# Shaping a minibinder against the loops and strands of a toxin

An arginine stands out on a short helical stretch of the target, a toxin, where it met aspartates from the starting 90-residue minibinder. Beside it lie strands bearing leucine, valine and tyrosine, bordered by a glycine-rich loop. All structures and outcomes here were computed, so experiments might show different effects on binding.

Target sequence, possibly a single domain of the toxin: MSDEPQWRWEYDPDAAHVIGGLPDHVTAEVERLAGELVALAEASVDITDIGEGPKRGASGGVRRLPLLTEGWFYALPLPRLRLVAIVRVIPPFAHL

Starting binder: QRYRDMKLTKRSLLYMVDAMADQLLAAGDELSEDEAEDLVFGYFEAYEISPGNFPHVLKYLPRFVPPEELGQFIGLAERGFARLEAERAQ

Here is the predicted structure of the unmutated complex.
Amino acid sequence: MSDEPQWRWEYDPDAAHVIGGLPDHVTAEVERLAGELVALAEASVDITDIGEGPKRGASGGVRRLPLLTEGWFYALPLPRLRLVAIVRVIPPFAHL
Amino acid sequence: QRYRDMKLTKRSLLYMVDAMADQLLAAGDELSEDEAEDLVFGYFEAYEISPGNFPHVLKYLPRFVPPEELGQFIGLAERGFARLEAERAQ
Repeated sequence: MSDEPQWRWEYDPDAAHVIGGLPDHVTAEVERLAGELVALAEASVDITDIGEGPKRGASGGVRRLPLLTEGWFYALPLPRLRLVAIVRVIPPFAHL
Repeated sequence: QRYRDMKLTKRSLLYMVDAMADQLLAAGDELSEDEAEDLVFGYFEAYEISPGNFPHVLKYLPRFVPPEELGQFIGLAERGFARLEAERAQ
């Protein structure tokens, strides 16, 4: 029997560093989308190539995903740990 | 983000290096050196790697990279970081 923790997500290194000071509606959407990534992984969907990133010949790595209409967040799937690390959030208005 | 250098922990750097090494090893020779450097740059940009953390990236590579490929991966990391630093200077 393999070592199989359930998939989960977390902010990396922590919430204060990744989402500190962001509006509640932005962080709520990040957490909803992170939960959807976890749900997909639990359903055996390959989330290592989801979203944007170097597409050619690669699986895994940091994914950049849309957040609301003009924002982004960066997620790192770690299959061996069954973990989605949320590394960085760019709120919609950060791009002006 | 004024505390970027203070935000990264050993755990965070290990997550990044583990994933980056896995991706490069899985791709093998399917990526050109330029494409591999682009991947490395992408990891360093996302994690906002600094001159203070970069030596630790190099320190952690041997944990995840076979010895016979380590020199190539170090070279990629050095070029990816140099590119990131060059863009920051603009």

The binder's first helix ran from toxin Asp12 across Leu76 and Leu78 to that arginine, Arg80. Its second helix faced toxin Gly61, Val62, Tyr74 and Arg88. Each trial was compared with the reference, meaning the best design so far. Mutations were always in the binder, and the target's residues are marked as the toxin's.

## The two helices around toxin Leu76

Trial 1 changed Ala19 to Trp in the first helix, where the alanine's methyl group rested on toxin Leu76. The variant was a far poorer predicted binder than the starting design, and the model could not place it reliably on the toxin. With no trustworthy contacts to inspect, the likely explanation is steric: an indole ring needs much more room than this closely seated part of the helix seemed to offer.

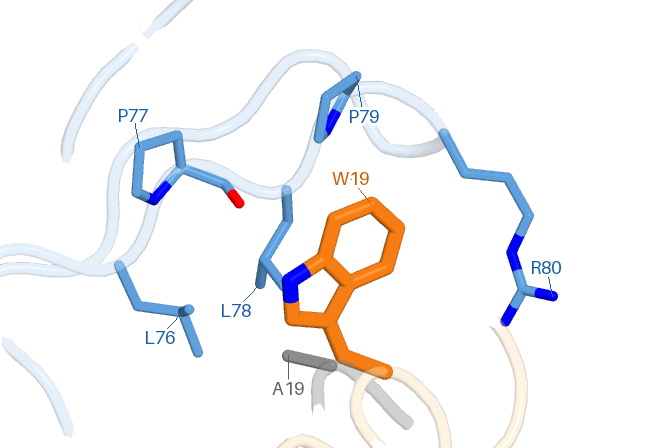
Ala19 to Trp near toxin Leu76, Leu78 and Arg80, with the old side chain in gray, the new one in orange and toxin residues in blue. Here and below, any dashes link polar atoms that lie close in one sampled model; a bond that most other predictions lack is treated as absent in the text.

Trial 2 changed Tyr43 to His in the second helix. The tyrosine lay against toxin Gly61, Val62 and Leu76. The mutation came out ahead in the prediction and entered the reference. His43 gave up the leucine but stayed against toxin Gly61 and Val62, adding a hydrogen bond to the valine's backbone, while binder Glu35 reached toxin Lys55. Loops often leave backbone groups available for pairing, and a compact polar ring probably suited this one by combining a hydrogen bond with packing.

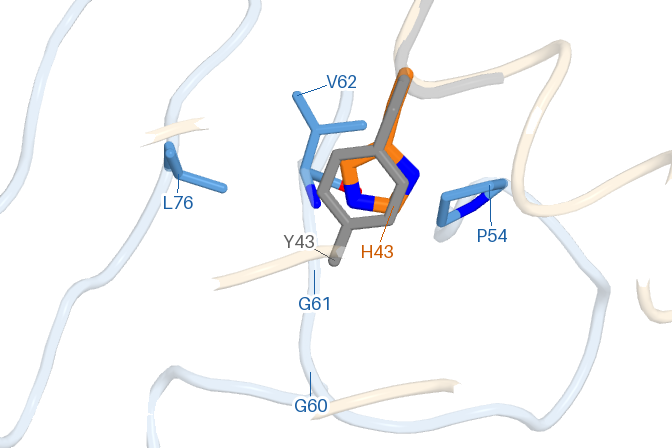
Tyr43 to His, shown with toxin Gly61, Val62 and Leu76.

In trial 3, His43 to Asn replaced that ring at toxin Gly61 and Val62 with an amide. It underperformed in silico, so histidine stayed. Asn43 kept the backbone hydrogen bond but no longer packed against toxin Val62. The binder shifted, gaining contacts with toxin Leu78, Arg80 and Val87 while losing those from binder Gln23 to the loop backbone and from binder Glu35 to toxin Lys55. The ring's packing apparently mattered alongside its hydrogen bond.

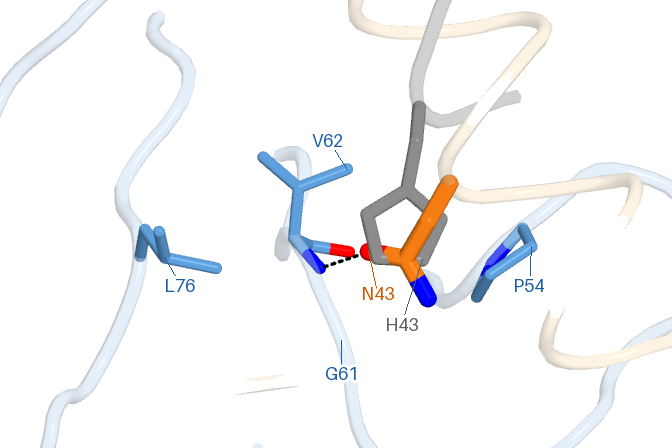
His43 to Asn beside toxin Pro54, Gly61 and Val62.

## The binder's N-terminal loop

Trial 4 reversed a charge with Lys7 to Glu, at a loop position that leaned on toxin His17. The prediction was essentially unchanged, and the reference kept lysine. Glu7 found no lasting partner, binder Arg11 lost its hydrogen bond to the toxin Pro13 backbone, and binder Leu39 met toxin Lys55. The histidine contact seemed to contribute little.

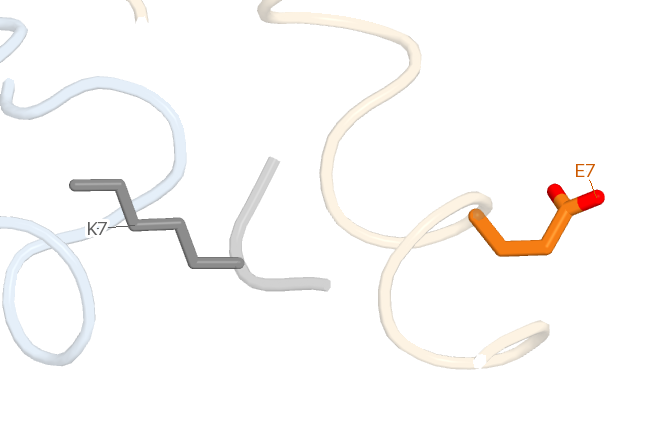
Lys7 to Glu, with the old binder overlaid on the new pose and no toxin residue near enough to draw.

Trial 5 changed Thr9 to Met, where the threonine only grazed toxin Pro13. The calculation rated the two designs about equally, and the mutation was not kept. Met9 made no persistent contact, so its extra hydrophobic surface presumably went unused.

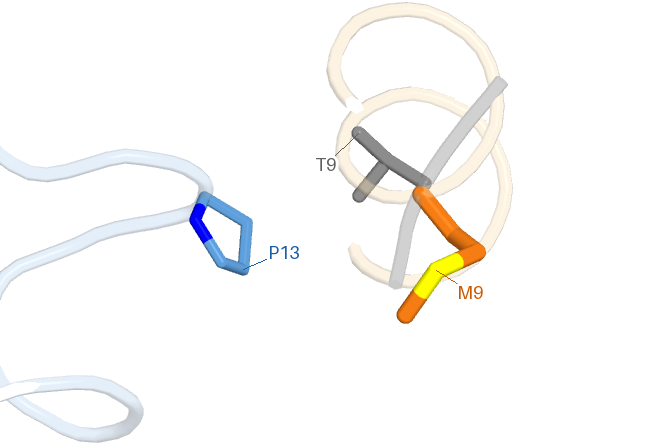
Thr9 to Met near toxin Pro13.

## The face of the first helix

Trial 6 combined Asp22 to Ser with Gln23 to Asp. Asp22 had formed a salt bridge with toxin Arg80, and Gln23 had hydrogen-bonded to the backbone of toxin Ser59 and Gly60. The pair was strongly disfavored by the calculation and was dropped. Ser22 had no stable partner, while Asp23 stayed against toxin Gly60 and bonded to the Gly61 backbone instead. Binder His43 also lost its packing on toxin Val62, although binder Asp38 met toxin Lys55. Either the missing salt bridge or the altered hold on the loop could have been responsible.

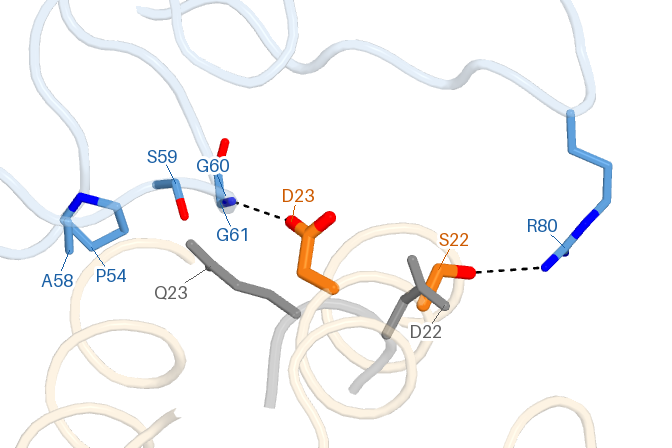
Asp22 to Ser and Gln23 to Asp, with toxin Ser59, Gly60, Gly61 and Arg80.

Trial 7 paired Tyr15 to Arg with His43 to Asn. Tyr15 had hydrogen-bonded to toxin Glu10 and nestled among toxin Asp12, Leu78, Leu81 and Leu83, while His43 held the glycine-rich loop. By the model, this variant was less likely to bind, and the reference stood. Arg15 formed salt bridges with both toxin acids but kept only Leu78 of the leucines. Asn43 retained just its backbone bond, and binder Tyr47 lost its hydrogen bond to toxin Asp12. Since Asn43 had already fallen behind alone, the arginine's own effect was unclear, but its salt bridges did not rescue the pair.

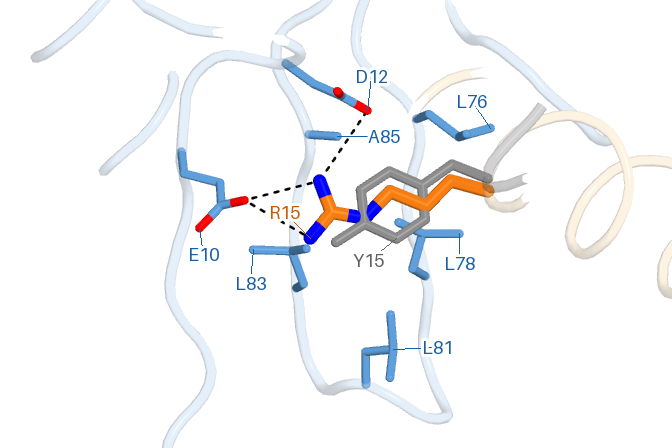
Tyr15 to Arg among toxin Glu10, Asp12, Leu78, Leu81 and Leu83.

## The second helix near toxin Val62 and Tyr74

Trial 8 changed Gly42 to Met. Lacking a side chain, the glycine only brushed toxin Pro54 and Val62. The variant outperformed the reference by a wide margin in silico and replaced it. Met42 lay against toxin Gly53, Pro54, Val62, Arg63 and Arg64. New hydrogen bonds joined binder Gln23 to the toxin Ala58 backbone and binder Glu45 to toxin Tyr74, while the one from binder Tyr15 to toxin Glu10 disappeared. The flexible, nonpolar methionine probably filled an empty hollow between loop and strand. Replacing glycine may also have steadied the helix.

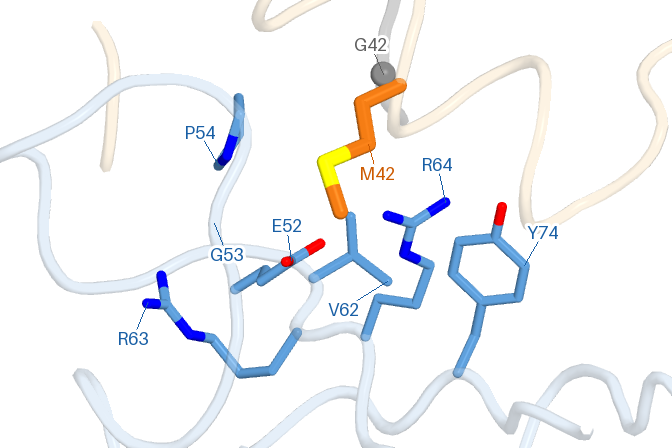
Gly42 to Met with toxin Gly53, Pro54, Val62, Arg63 and Arg64.

Trial 9 changed Glu45 to Leu. The glutamate hydrogen-bonded to toxin Tyr74 through its side chain and to toxin Arg88 through its backbone. Leucine came out behind in the prediction and was discarded. Only the backbone bond survived, suggesting that the tyrosine's hydroxyl was better served by a polar partner.

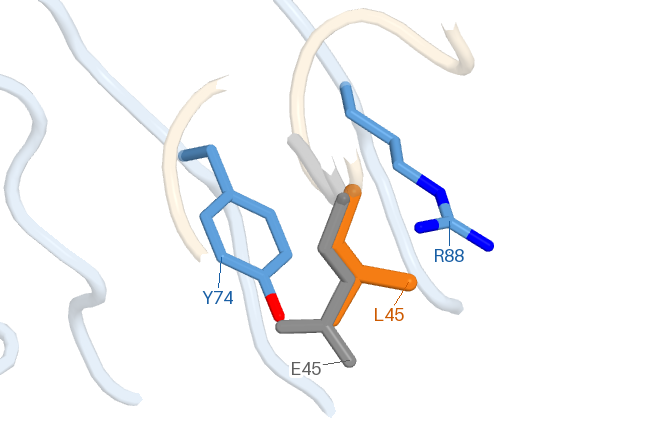
Glu45 to Leu beside toxin Tyr74 and Arg88.

Trial 10, Glu45 to Asp, shortened the same partner of toxin Tyr74 and Arg88 while preserving its charge. This was also a poorer predicted binder, so glutamate remained. Asp45 kept both hydrogen bonds and even added a salt bridge to toxin Arg88. Elsewhere, binder Leu31 met toxin Lys55 and binder Gln23 let go of toxin Ala58. These contacts did not clearly explain the result.

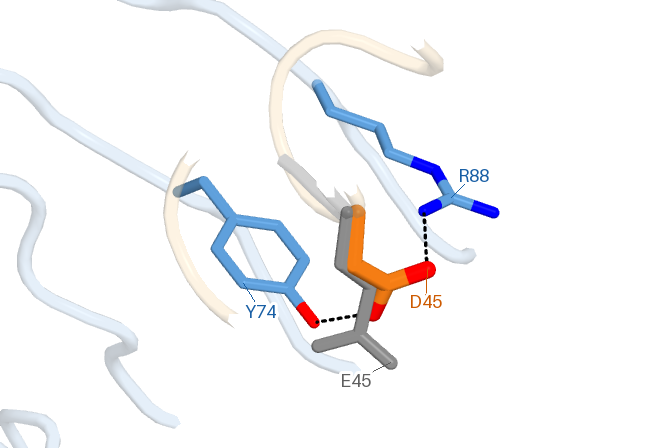
Glu45 to Asp beside toxin Tyr74 and Arg88.

## Toxin Leu76 and the flanking arginines

Trial 11 combined Ala19 to Asn with Asp22 to Gln, at positions that touched toxin Leu76 and Arg80 respectively. The model found the variant far less likely to bind, and neither mutation was kept. Asn19 still sat on the leucine, but Gln22 made no lasting contact. A larger polar group on a hydrophobic surface and a lost charge pair were both plausible costs, which this trial could not separate.

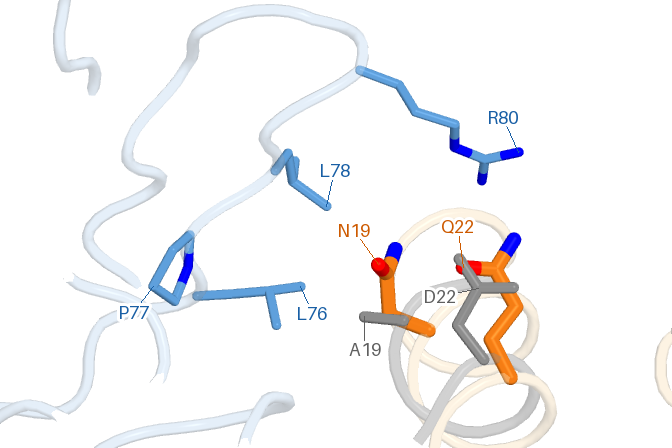
Ala19 to Asn and Asp22 to Gln near toxin Leu76, Leu78 and Arg80.

Trial 12 changed Glu48 to Gln just past the second helix, where the glutamate formed a salt bridge with toxin Arg88. The designs came out level in the prediction, and Glu48 stayed. Gln48 still rested against the arginine without the charge pair. Binder Leu8 settled on toxin Pro13, and binder Gln23 lost its bond to toxin Ala58. Salt bridges open to water often contribute little, which may have been the case here.

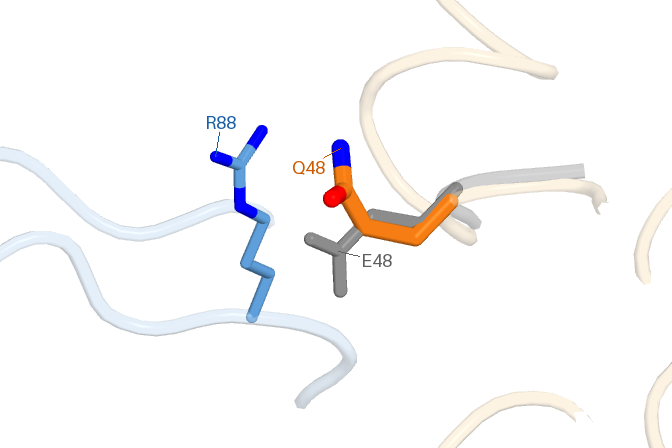
Glu48 to Gln next to toxin Arg88.

## The rim of the interface

Trial 13 changed Asp5 to Asn, at a loop position with no regular toxin partner. The calculation showed no real preference, leaving the reference as it was. Asn5 just skimmed toxin His17, and binder Leu8 packed against toxin Pro13. The charge at this position appeared unimportant.

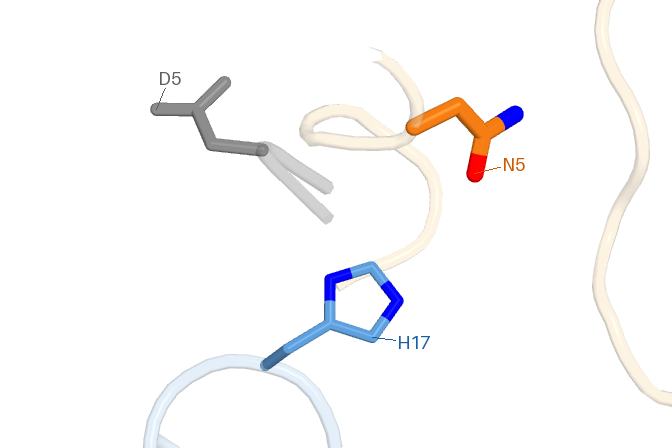
Asp5 to Asn near toxin His17, with the old binder overlaid on the new pose.

Trial 14 joined Arg2 to Lys with Asp18 to Ala. Arg2 had no settled contact, whereas Asp18, in the first helix, formed a salt bridge with toxin Arg80. The variant underperformed in silico and was set aside. Neither new residue engaged the toxin. The lost salt bridge was the likelier cause, given how conservative the other mutation was, though neither was tested alone.

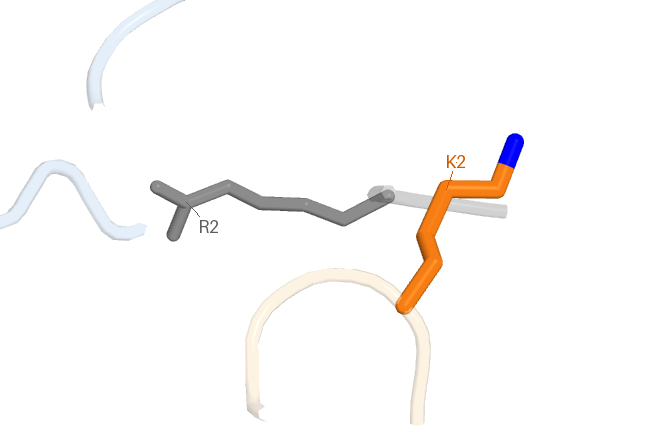
Arg2 to Lys, with the old binder overlaid on the new pose and no toxin residue within drawing range.

Trial 15 changed Leu8 to Ser, where the reference's leucine made only glancing contact with toxin Pro13. Predicted binding was about the same, and leucine was retained. Serine touched the proline just as lightly, so there was probably little packing to lose.

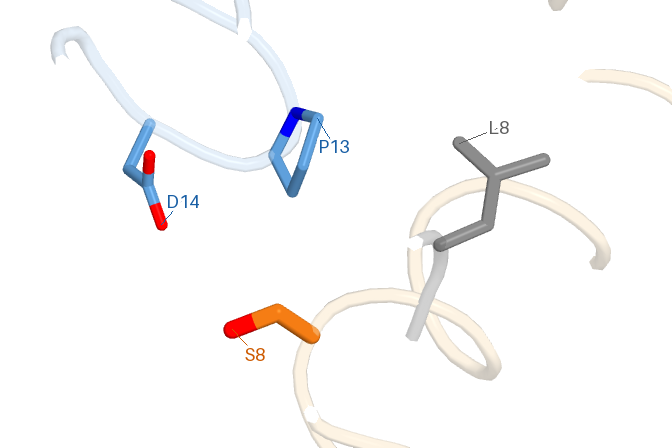
Leu8 to Ser near toxin Pro13 and Asp14, with the old binder overlaid on the new pose.

Trial 16 changed Asp38 to Trp, at a second-helix position with no consistent toxin contact. The calculation disfavored it, and it was not carried forward. Trp38 did reach toxin Pro54, and binder Leu31 met toxin Lys55, while binder Gln23 lost its bond to toxin Ala58. The contacts gave no clear reason, though a partly exposed indole may have been a poor exchange for a well-solvated acid.

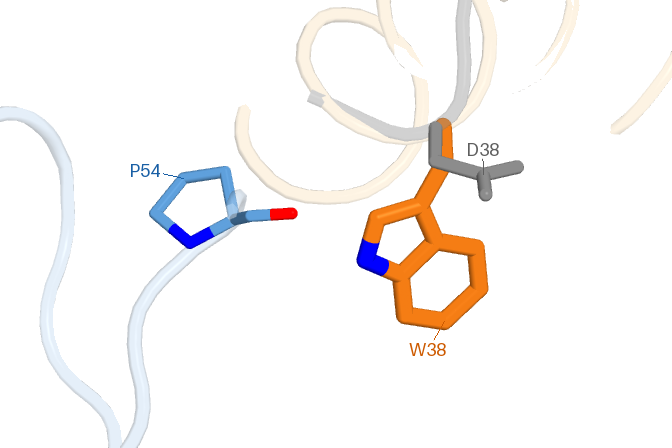
Asp38 to Trp beside toxin Pro54.

Trial 17 combined Lys7 to Arg with Asp22 to Ile. Lys7 now only brushed toxin Pro13 and His17, while Asp22 paired with toxin Arg80. The result was a poorer predicted binder, so both were dropped. Arg7 lay against toxin His17, but Ile22 scarcely reached toxin Arg80. Every variant lacking Asp22 had fallen behind, which pointed to its charge, although each carried a second mutation.

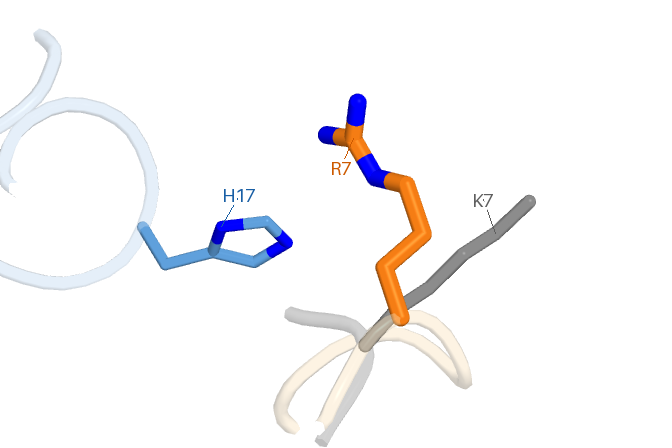
Lys7 to Arg next to toxin His17.

## Around toxin Asp12, Pro13 and Pro54

Trial 18 changed Ser12 to Lys in the first helix, where the serine hydrogen-bonded to toxin Asp12. It came out far behind in the prediction, and serine stayed. Lys12 lay across toxin Asp12 and Pro13 and bonded to the aspartate's backbone, without forming a salt bridge. Binder Tyr47 lost both its hydrogen bond to toxin Asp12 and its packing on toxin Leu76. The long side chain probably crowded a snug polar site, despite its complementary charge.

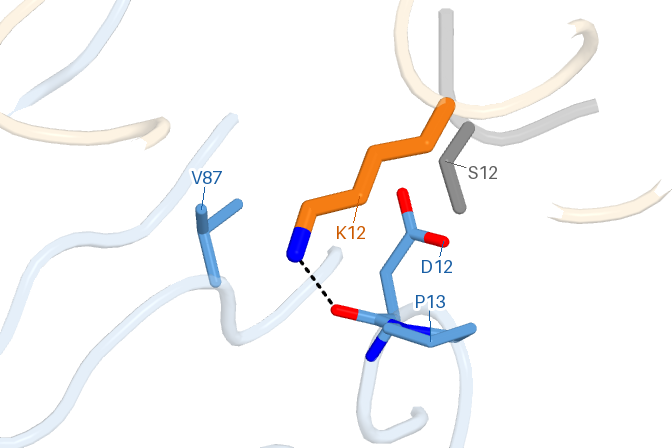
Ser12 to Lys with toxin Asp12, Pro13 and Val87.

Trial 19 paired Thr9 to Pro with Leu39 to Val. Thr9 grazed toxin Pro13, and Leu39, in the second helix, rested on toxin Pro54. The pair was favored by the calculation and became the reference. Pro9 and binder Leu8 now packed against toxin Pro13, and Val39 kept the contact with toxin Pro54. Binder Leu31 met toxin Lys55, while binder Gln23 lost its bond to toxin Ala58. Proline may have stiffened the loop, or valine may have fitted more neatly, but neither could be credited alone.

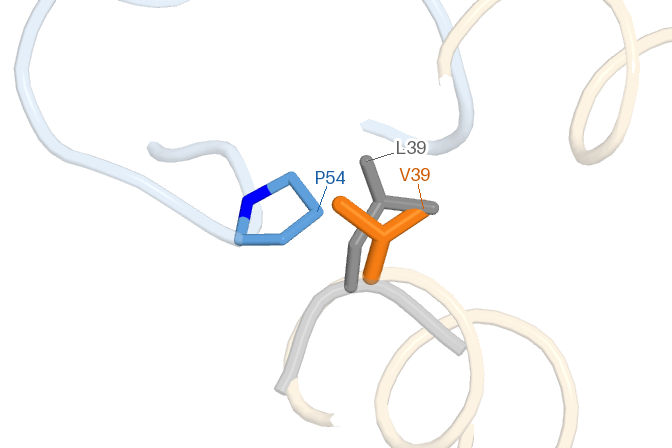
Leu39 to Val beside toxin Pro54.

## The interface as a whole

The best design of the series came from trial 19 and carried Thr9 to Pro, Leu39 to Val, Gly42 to Met and Tyr43 to His. It was a far better predicted binder than the start, with a confidently modelled interface.

Final binder: QRYRDMKLPKRSLLYMVDAMADQLLAAGDELSEDEAEDVVFMHFEAYEISPGNFPHVLKYLPRFVPPEELGQFIGLAERGFARLEAERAQ

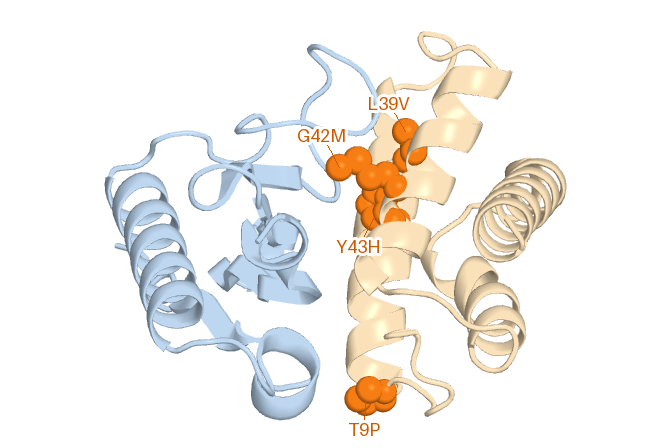
The whole final complex, with the toxin in pale blue, the binder in pale orange and side chains that differ from the start as orange spheres.

On the second helix, the predictions favored methionine at binder position 42 to fill the space by toxin Pro54, Val62 and Arg64. They preferred histidine at 43, which both packed and bonded to the loop backbone, and glutamate at 45 facing toxin Tyr74. Binder Ala46 and Tyr47, never mutated, covered the neighboring hydrophobic surface. Pro9 and Val39 were favored as a pair.

On the first helix, they favored small residues where the proteins came close: serine at 12 against toxin Asp12 and alanine at 19 against toxin Leu76. Binder Tyr15 on the toxin's leucines and Gln23 along its glycine-rich loop also carried the interface, though neither was varied alone. Acids at 18 and 22 near toxin Arg80 looked worth keeping, but that evidence came from paired mutations, and only Asp18 showed the salt bridge in the final model.

Binder positions 5, 7, 8 and 48 tolerated the single mutations tried. The predictions argued against bulk at 12, 19 or 38, against trimming His43 to an amide or Glu45 to an aspartate, and against removing the polar partners of toxin Tyr74 and Arg80.